# Antibody Fv variants against an ATP-cone domain-containing protein

The target is an ATP-cone domain-containing protein from Bacteria candidate phyla.

Target sequence: MASLVVKKDGSKEPFQAEKIENAIRAAAQRTDLSEERTNEVVKQVSAGVLQLAAAKEEIATSELREKVLGDLDKVEPSVSVAWREYEAKKGE

Starting Fv, with heavy chain (HC) and light chain (LC) each numbered sequentially: VH: QVQLVQSGAEVKKPGSSVKVSCKASGYTFTEYKLHWVRQAPGQGLEWMGIIDPLDGVAYYNQRFKGRVTITADESTSTAYMELSSLRSEDTAVYYCARIDLIMFAFAYWGQGTLVTVSS VL: DIVMTQTPLSLSVTPGQPASISCRSSQSLVSDLGTSYLHWYLQKPGQSPQLLIYKASNRASGVPDRFSGSGSGTDFTLKISRVEAEDVGVYYCMQSYHSPYTFGQGTKLEIK

The two are predicted to dock like this:
Amino acid sequence: MASLVVKKDGSKEPFQAEKIENAIRAAAQRTDLSEERTNEVVKQVSAGVLQLAAAKEEIATSELREKVLGDLDKVEPSVSVAWREYEAKKGE
Amino acid sequence: QVQLVQSGAEVKKPGSSVKVSCKASGYTFTEYKLHWVRQAPGQGLEWMGIIDPLDGVAYYNQRFKGRVTITADESTSTAYMELSSLRSEDTAVYYCARIDLIMFAFAYWGQGTLVTVSS
Amino acid sequence: DIVMTQTPLSLSVTPGQPASISCRSSQSLVSDLGTSYLHWYLQKPGQSPQLLIYKASNRASGVPDRFSGSGSGTDFTLKISRVEAEDVGVYYCMQSYHSPYTFGQGTKLEIK
Repeated sequence: MASLVVKKDGSKEPFQAEKIENAIRAAAQRTDLSEERTNEVVKQVSAGVLQLAAAKEEIATSELREKVLGDLDKVEPSVSVAWREYEAKKGE
Repeated sequence: QVQLVQSGAEVKKPGSSVKVSCKASGYTFTEYKLHWVRQAPGQGLEWMGIIDPLDGVAYYNQRFKGRVTITADESTSTAYMELSSLRSEDTAVYYCARIDLIMFAFAYWGQGTLVTVSS
Repeated sequence: DIVMTQTPLSLSVTPGQPASISCRSSQSLVSDLGTSYLHWYLQKPGQSPQLLIYKASNRASGVPDRFSGSGSGTDFTLKISRVEAEDVGVYYCMQSYHSPYTFGQGTKLEIK
């Protein structure tokens, strides 16, 4: 059920759910969430992203980011806030 | 570049307390949590607890039953672990360690601080 | 707490020969997305632990390719294809999926 990811430079690579999980967990490490709550958040947000990716042959990294952050805003805003704060500091 | 430099070895009497420091450099101190892990002589590694230096919130392994206090000083980029009511079985090397956020594993360790508890 | 059980607890290996260390966890360490939060460390005599393998199978920077990790869920293996003298020390598995983080009891590797 994997789709291709279209990166900023136009190159394509296989969709890797691990990269989404890593991003969510890295953002959660900048919060006081427990491992148990973090695991729940990863599960809920990943399910939505996998469903979106399964509906397409290719998906842009920007579209994945928007879906992940939108779902995080609803499920666990502290994580999405931490994610956006980190991006702002790194200029990304 | 990430460095964790700990305070020197200590010899303590039973019933007293010890406070070990861990000075961090090479990264933004408040962006990463710090962990404490100990190792008794000839024994394995035991996780003691974690602190978020941004807000000072700490969590502890329940095995220590409130004898451990972990704190952080933002202004000096230094974390502290204090163990009270010392017993001979608390003789160990105490490490601070930091997770790498991609590996989600302890990629960075302090050099260790030997604490010897003897009568 | 998640119990991490290593076997064997001690290995004596002739230089150039392979070595294999097993680690089992009392609960699954794999996320719903297939990532195992199981890591391997080497503690050389007199040193702090150093990360060898993270997330079951990924070598940390600077770790020679003779080290490899495998496994998922609850059963994991560290392999050294050709043991060298510098590999002497104690090897630990560690999990970072459940709180508190826990380590295996260690496997001491000796030469000869």

All structures and outcomes here are computed predictions, and none has been checked by experiment.

## The light-chain loops and CDR-H3

LC K55R is expected to weaken the complex with the target greatly. In the starting design, LC Lys55 in CDR-L2 forms a salt bridge with target Glu18 and a hydrogen bond with target Asn22. With arginine, no reliable binding pose emerges. The charge is the same, so the longer side chain and broader tip may simply fit poorly between these partners. Lysine stays.

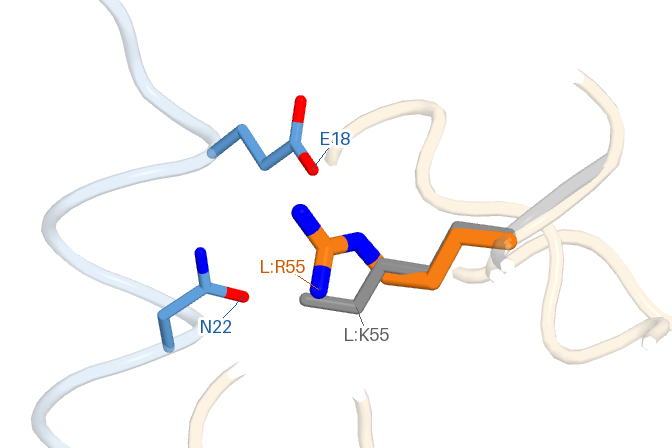
LC K55R laid onto the earlier design's pose, with the old side chain in gray, the new one in orange and target Glu18 and Asn22 in blue. Only one of the repeated predictions is pictured each time, with dashes for its possible hydrogen bonds; the discussion ignores those that don't recur across predictions.

For the LC Y97L variant, predicted binding improves. LC Tyr97 in CDR-L3 rests against target Asn39 and hydrogen-bonds to it through the backbone. Leucine keeps the bond and gives up the packing. In CDR-H3, HC Leu101 gains a backbone hydrogen bond to target Asn22, and HC Phe104 gains contact with target Ala26. Trimming the ring may let the neighboring loop settle closer. This variant becomes the best design so far.

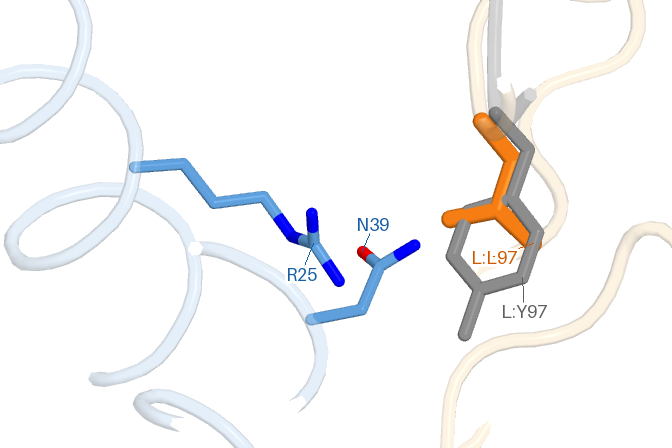
LC Y97L, with target Arg25 and Asn39.

Benchmarked against the best design so far, the HC L101T variant ranks far lower for predicted binding. HC Leu101 lies against target Gln29, besides making its backbone bond to Asn22. Threonine touches target Ala26 and Gln29 but lacks that bond. A short, polar side chain that branches next to the backbone may support this part of CDR-H3 poorly. The replacement is dropped.

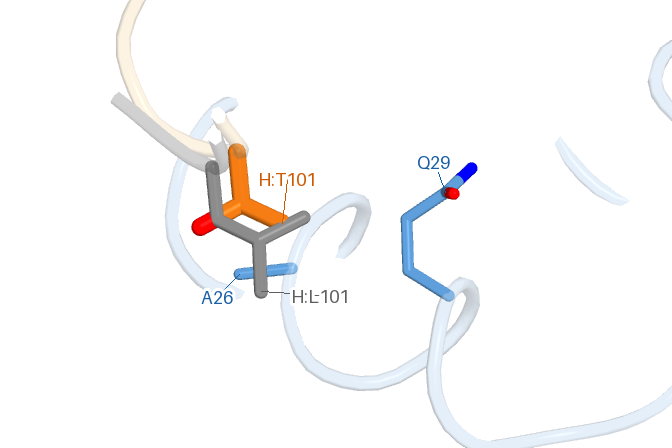
HC L101T, with target Ala26 and Gln29.

LC S99K is expected to make the complex much weaker. LC Ser99 in CDR-L3 sits against target Glu35, whereas the lysine variant cannot be placed on the target with confidence. Although a positive charge beside a glutamate looks attractive, there may be too little room for so long a side chain. Serine is retained.

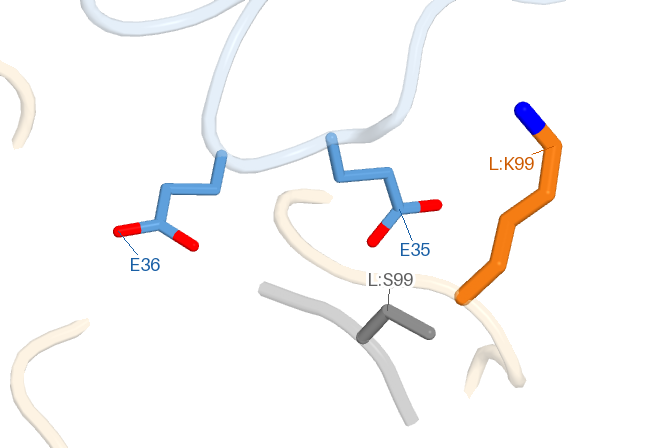
LC S99K, with target Glu35 and Glu36.

For the HC L101Y variant, modelled binding persists about unchanged. Tyrosine lies against target Ala26 and Gln29, while the backbone bond to Asn22 disappears and HC Phe104 loses its own contacts with Ala26 and Gln29. Since threonine also lacks that bond, its loss alone cannot explain the threonine result. A large, mostly nonpolar side chain seems to matter more here. The design keeps leucine.

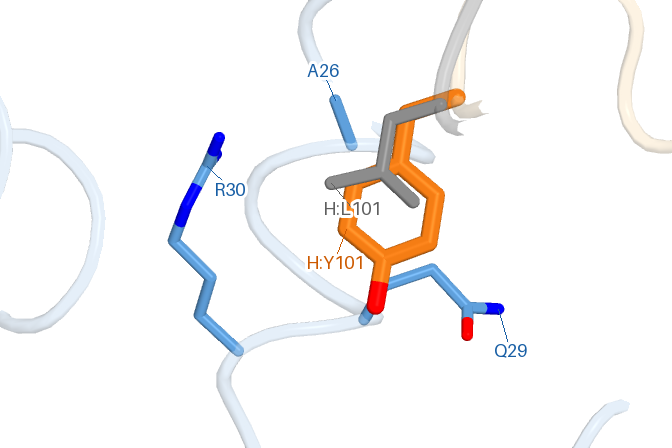
HC L101Y, with target Ala26, Gln29 and Arg30.

Compared with the best design so far, LC L97S ranks far lower for predicted binding. LC Leu97 bonds to target Asn39 through its backbone, which serine could in principle also do, yet the variant has no dependable pose. Across tyrosine, leucine and serine, the likely lesson is that CDR-L3 needs some hydrophobic bulk here, with leucine fitting better than the ring. Leucine is carried forward.

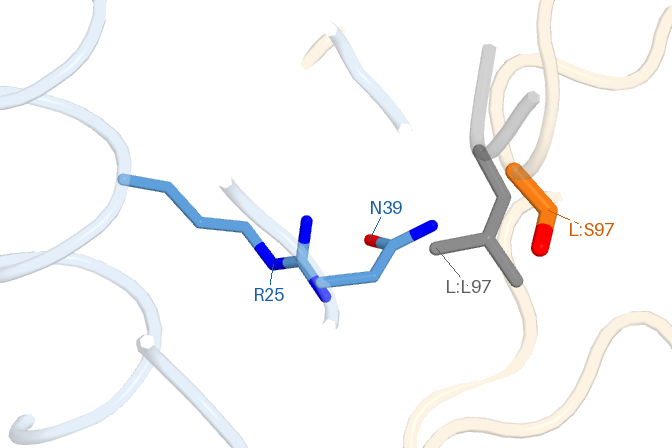
LC L97S, with target Arg25 and Asn39.

HC F104R is expected to weaken the complex severely. The ring of HC Phe104 in CDR-H3 lies along a target helix at Arg25, Ala26 and Gln29. With arginine, the placement of the Fv becomes uncertain. Losing the nonpolar ring is a plausible cause, and a positive charge near target Arg25 may add to the cost. The replacement is discarded.

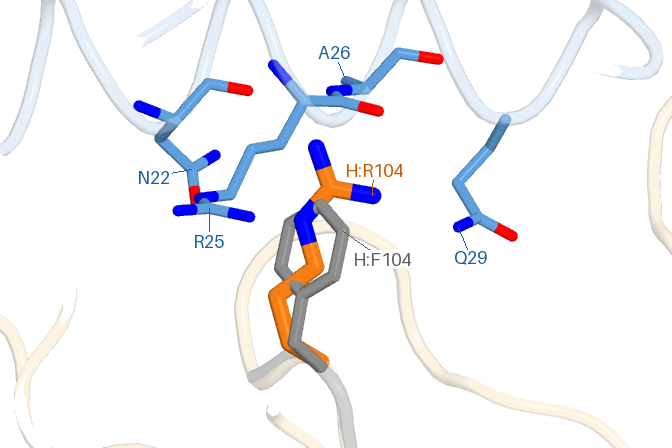
HC F104R laid onto the earlier design's pose, with target Asn22, Arg25, Ala26 and Gln29.

For the LC S99G variant, predicted binding deteriorates sharply. Where serine rests against target Glu35, glycine only grazes it. The pose shifts, HC Val57 loses contact with target Asp32, and HC Leu101 loses its backbone bond to target Asn22. Glycine may leave CDR-L3 too flexible. Taken with the lysine result, this suggests a need for a side chain, but a small one, and serine stays.

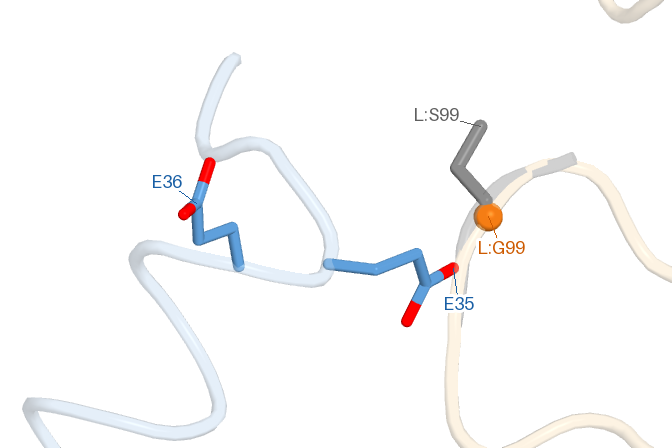
LC S99G, with target Glu35 and Glu36.

Set against the best design so far, HC F104S ranks much lower for computed binding. The ring's contacts with target Arg25, Ala26 and Gln29 vanish, and the Fv takes a different pose in which HC Ser104 hydrogen-bonds to target Glu58. That bond lies outside the original site and probably reflects an Fv that has lost an anchor. Phenylalanine is kept.

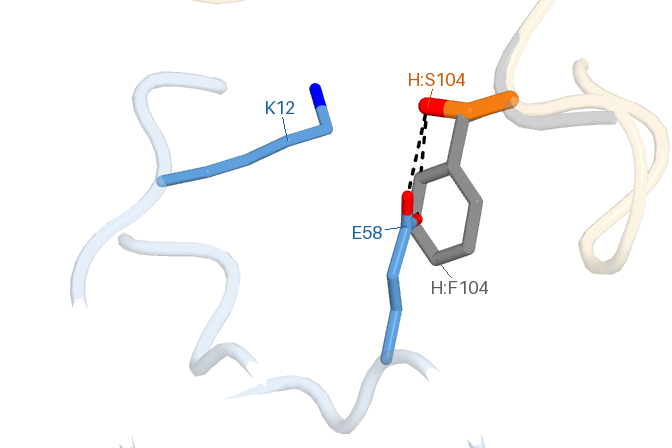
HC F104S, with the old binder laid onto the new pose and target Lys12 and Glu58 drawn.

## The rim: CDR-H1, CDR-L3 and CDR-H2

HC E31D is expected to leave the strength of the complex essentially unchanged. HC Glu31 in CDR-H1 forms a salt bridge with target Lys89, and the shorter aspartate does too. The flexible lysine can presumably make up the difference in reach. With no clear gain, the design keeps glutamate.

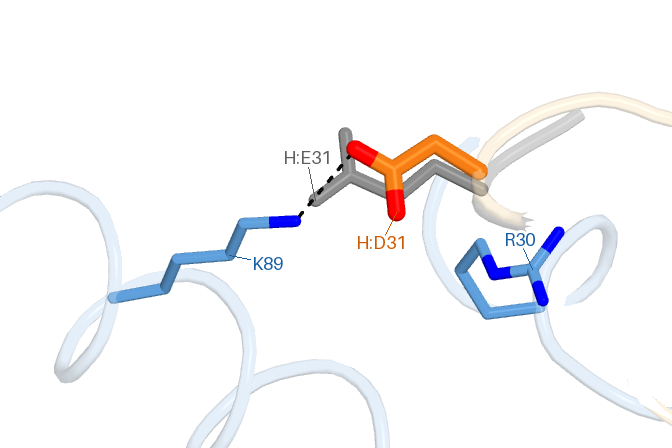
HC E31D, with target Arg30 and Lys89.

For the LC H98Y variant, predicted binding stays about the same. LC His98 in CDR-L3 makes only glancing contact with target Glu35 and Asn39, and tyrosine does no more. Unlike its neighbors on either side, this position seems to matter little, at least between these two rings. Histidine remains.

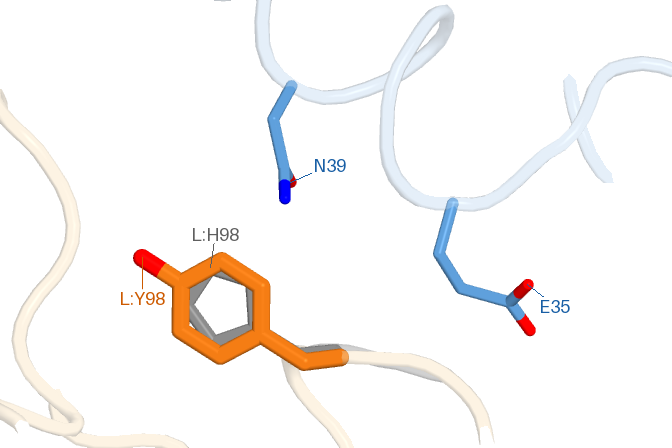
LC H98Y, with target Glu35 and Asn39.

Benchmarked against the best design so far, HC V57K ranks lower for predicted binding. HC Val57 in CDR-H2 sits against Asp32 in a target loop. Lysine turns that contact into a salt bridge, while HC Leu101 loses its backbone bond to target Asn22. Charge pairs at a surface compete with water, and this one may not repay the lost packing and the disturbance elsewhere. Valine stays.

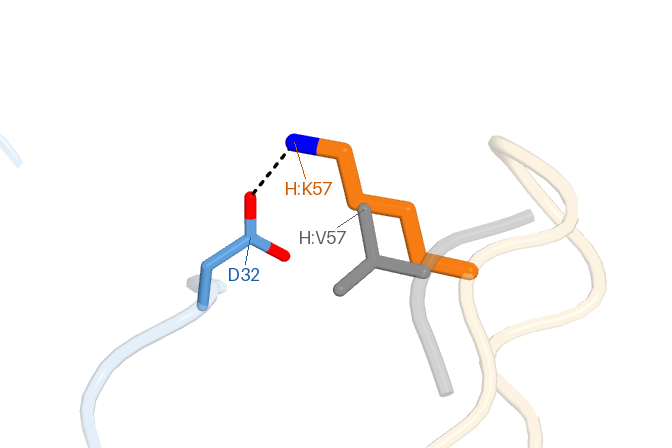
HC V57K, with target Asp32.

## Heavy-chain contacts with the target helix and loop

HC F104Q is expected to weaken the complex greatly. In place of the ring lying over target Arg25, Ala26 and Gln29, glutamine offers a flexible polar chain, and no convincing pose results. Glutamine is neutral and fairly long, so neither arginine's charge nor serine's small size seems to be the whole explanation at this position. The replacement is dropped.

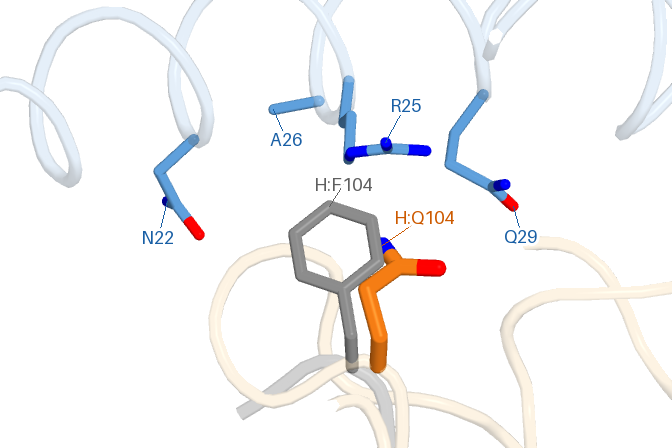
HC F104Q laid onto the earlier design's pose, with target Asn22, Arg25, Ala26 and Gln29.

For the HC F104H variant, modelled binding deteriorates steeply. Histidine keeps a flat aromatic ring, but a smaller and more polar one, and the variant finds no trustworthy pose on the target. Every replacement tried here is more polar than phenylalanine, which suggests that this stretch of helix favors a broad hydrophobic face. HC Phe104 is retained.

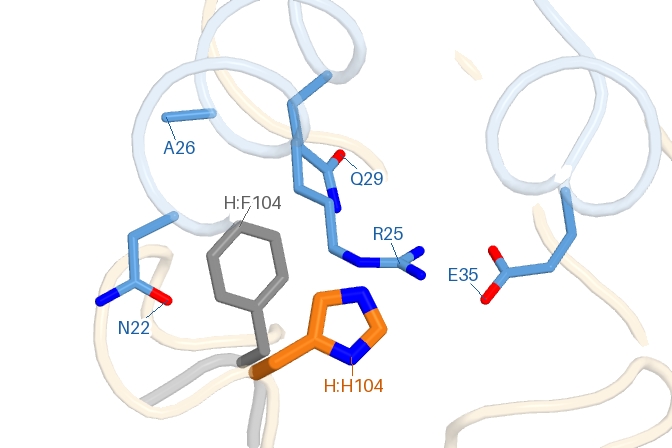
HC F104H, with target Asn22, Arg25, Ala26, Gln29 and Glu35.

Next to the best design so far, HC Y59I ranks about equally for predicted binding. HC Tyr59 in CDR-H2 hydrogen-bonds to the backbone of target Asp32. Isoleucine makes no consistent contact with the target, and HC Phe104 also comes away from target Ala26. Both interactions therefore appear dispensable. The replacement brings no advantage and is not carried forward.

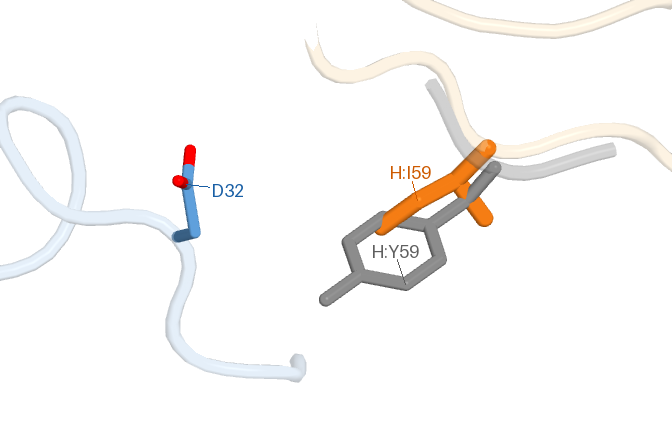
HC Y59I, with target Asp32.

## CDR-L1 and CDR-H3 around target Glu21 and Asn22

LC Y37I is expected to leave the complex far weaker. LC Tyr37 in CDR-L1 both lies against and hydrogen-bonds to target Glu21 and Arg25. With isoleucine, the Fv has no well-defined pose. Isoleucine lacks the hydroxyl and the reach of the ring, so it probably fills neither role, though this variant cannot show which matters more. Tyrosine stays.

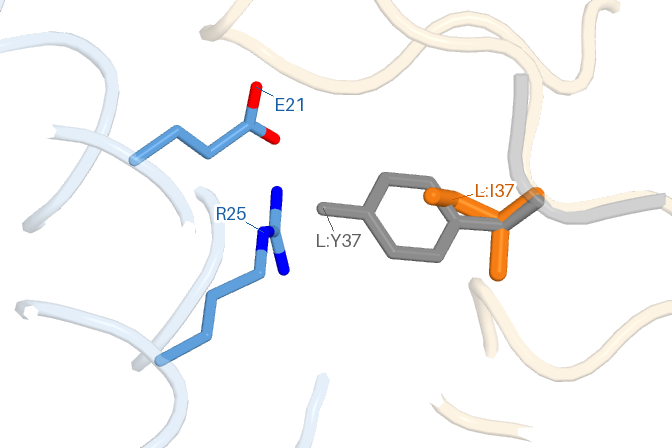
LC Y37I laid onto the earlier design's pose, with target Glu21 and Arg25.

For the HC I102N variant, predicted binding holds roughly steady. HC Ile102 in CDR-H3 only brushes target Asn22, as does asparagine, and HC Phe104 loses contact with target Gln29 at no evident cost. Tolerance of so different a side chain suggests that it is largely outside the interface. The design keeps isoleucine.

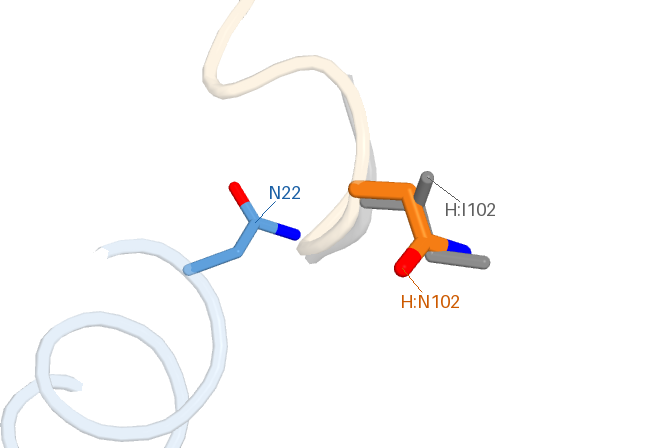
HC I102N, with target Asn22.

Benchmarked against the best design so far, LC L33F ranks higher for predicted binding. LC Leu33 in CDR-L1 touches target Ala17, Glu21 and Ser46. Phenylalanine keeps these contacts and also reaches target Ile20, Ile24, Val42, Val49 and Leu50, apparently filling a hydrophobic groove between the helices more completely. Elsewhere, HC Ile102 gains a backbone hydrogen bond to target Asn22 and LC Lys55 settles against target Glu18, while HC Phe104 loses contact with target Ala26. The replacement is kept.

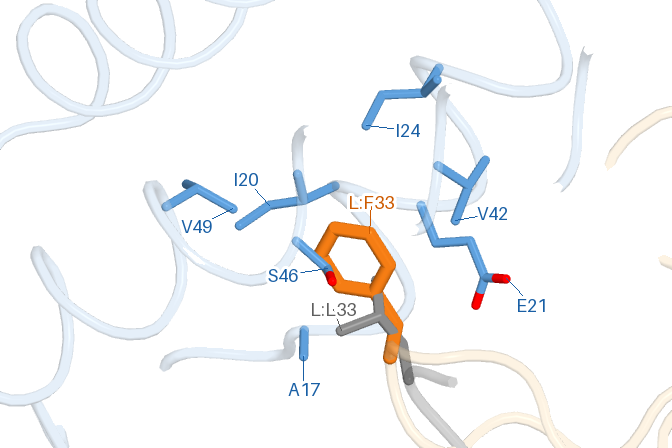
LC L33F, with target Ala17, Ile20, Glu21, Ile24, Val42, Ser46 and Val49.

## The whole interface

The best design overall carries LC Y97L + L33F. It ranks far above the starting design for predicted binding, and its interface is modelled with confidence.

Final sequence: VH: QVQLVQSGAEVKKPGSSVKVSCKASGYTFTEYKLHWVRQAPGQGLEWMGIIDPLDGVAYYNQRFKGRVTITADESTSTAYMELSSLRSEDTAVYYCARIDLIMFAFAYWGQGTLVTVSS VL: DIVMTQTPLSLSVTPGQPASISCRSSQSLVSDFGTSYLHWYLQKPGQSPQLLIYKASNRASGVPDRFSGSGSGTDFTLKISRVEAEDVGVYYCMQSLHSPYTFGQGTKLEIK

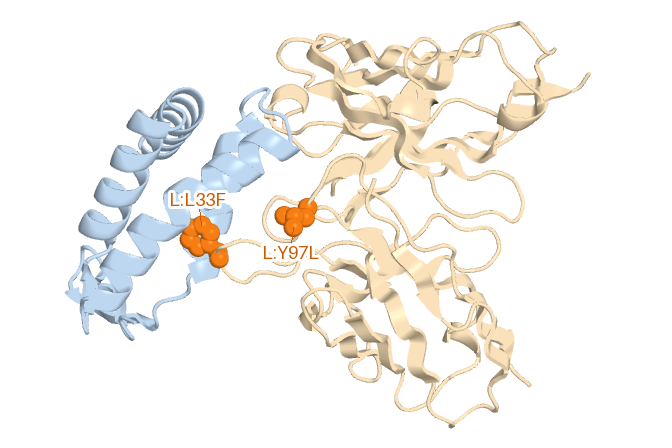
The whole final complex, with the target in pale blue, the binder in pale orange and the side chains that differ from the start as orange spheres.

The predictions favor a binder that sets hydrophobic side chains against the target's helices and surrounds them with closely fitted polar groups. Phenylalanine is preferred at LC 33, in the groove lined by target Ile20, Ile24, Val42, Val49 and Leu50, and at HC 104, over target Arg25 and Gln29. HC 101 appears to need bulk beside target Gln29, from either leucine or tyrosine. Among the polar contacts, the predictions favor LC Tyr37 against target Glu21 and Arg25, and LC Lys55 against target Glu18 and Asn22. CDR-L3 fares best with leucine at LC 97 and a small serine at LC 99.

There is more freedom at HC 31, HC 59, HC 102 and LC 98, where the replacements tried make little predicted difference. The changes to avoid are polar residues at HC 104, short polar ones at HC 101 or LC 97, glycine at LC 99 and isoleucine at LC 37. Matching charge alone is a poor guide to this target: arginine at LC 55 and lysine at LC 99 or HC 57 all go into positions facing acidic target residues, and all lower predicted binding.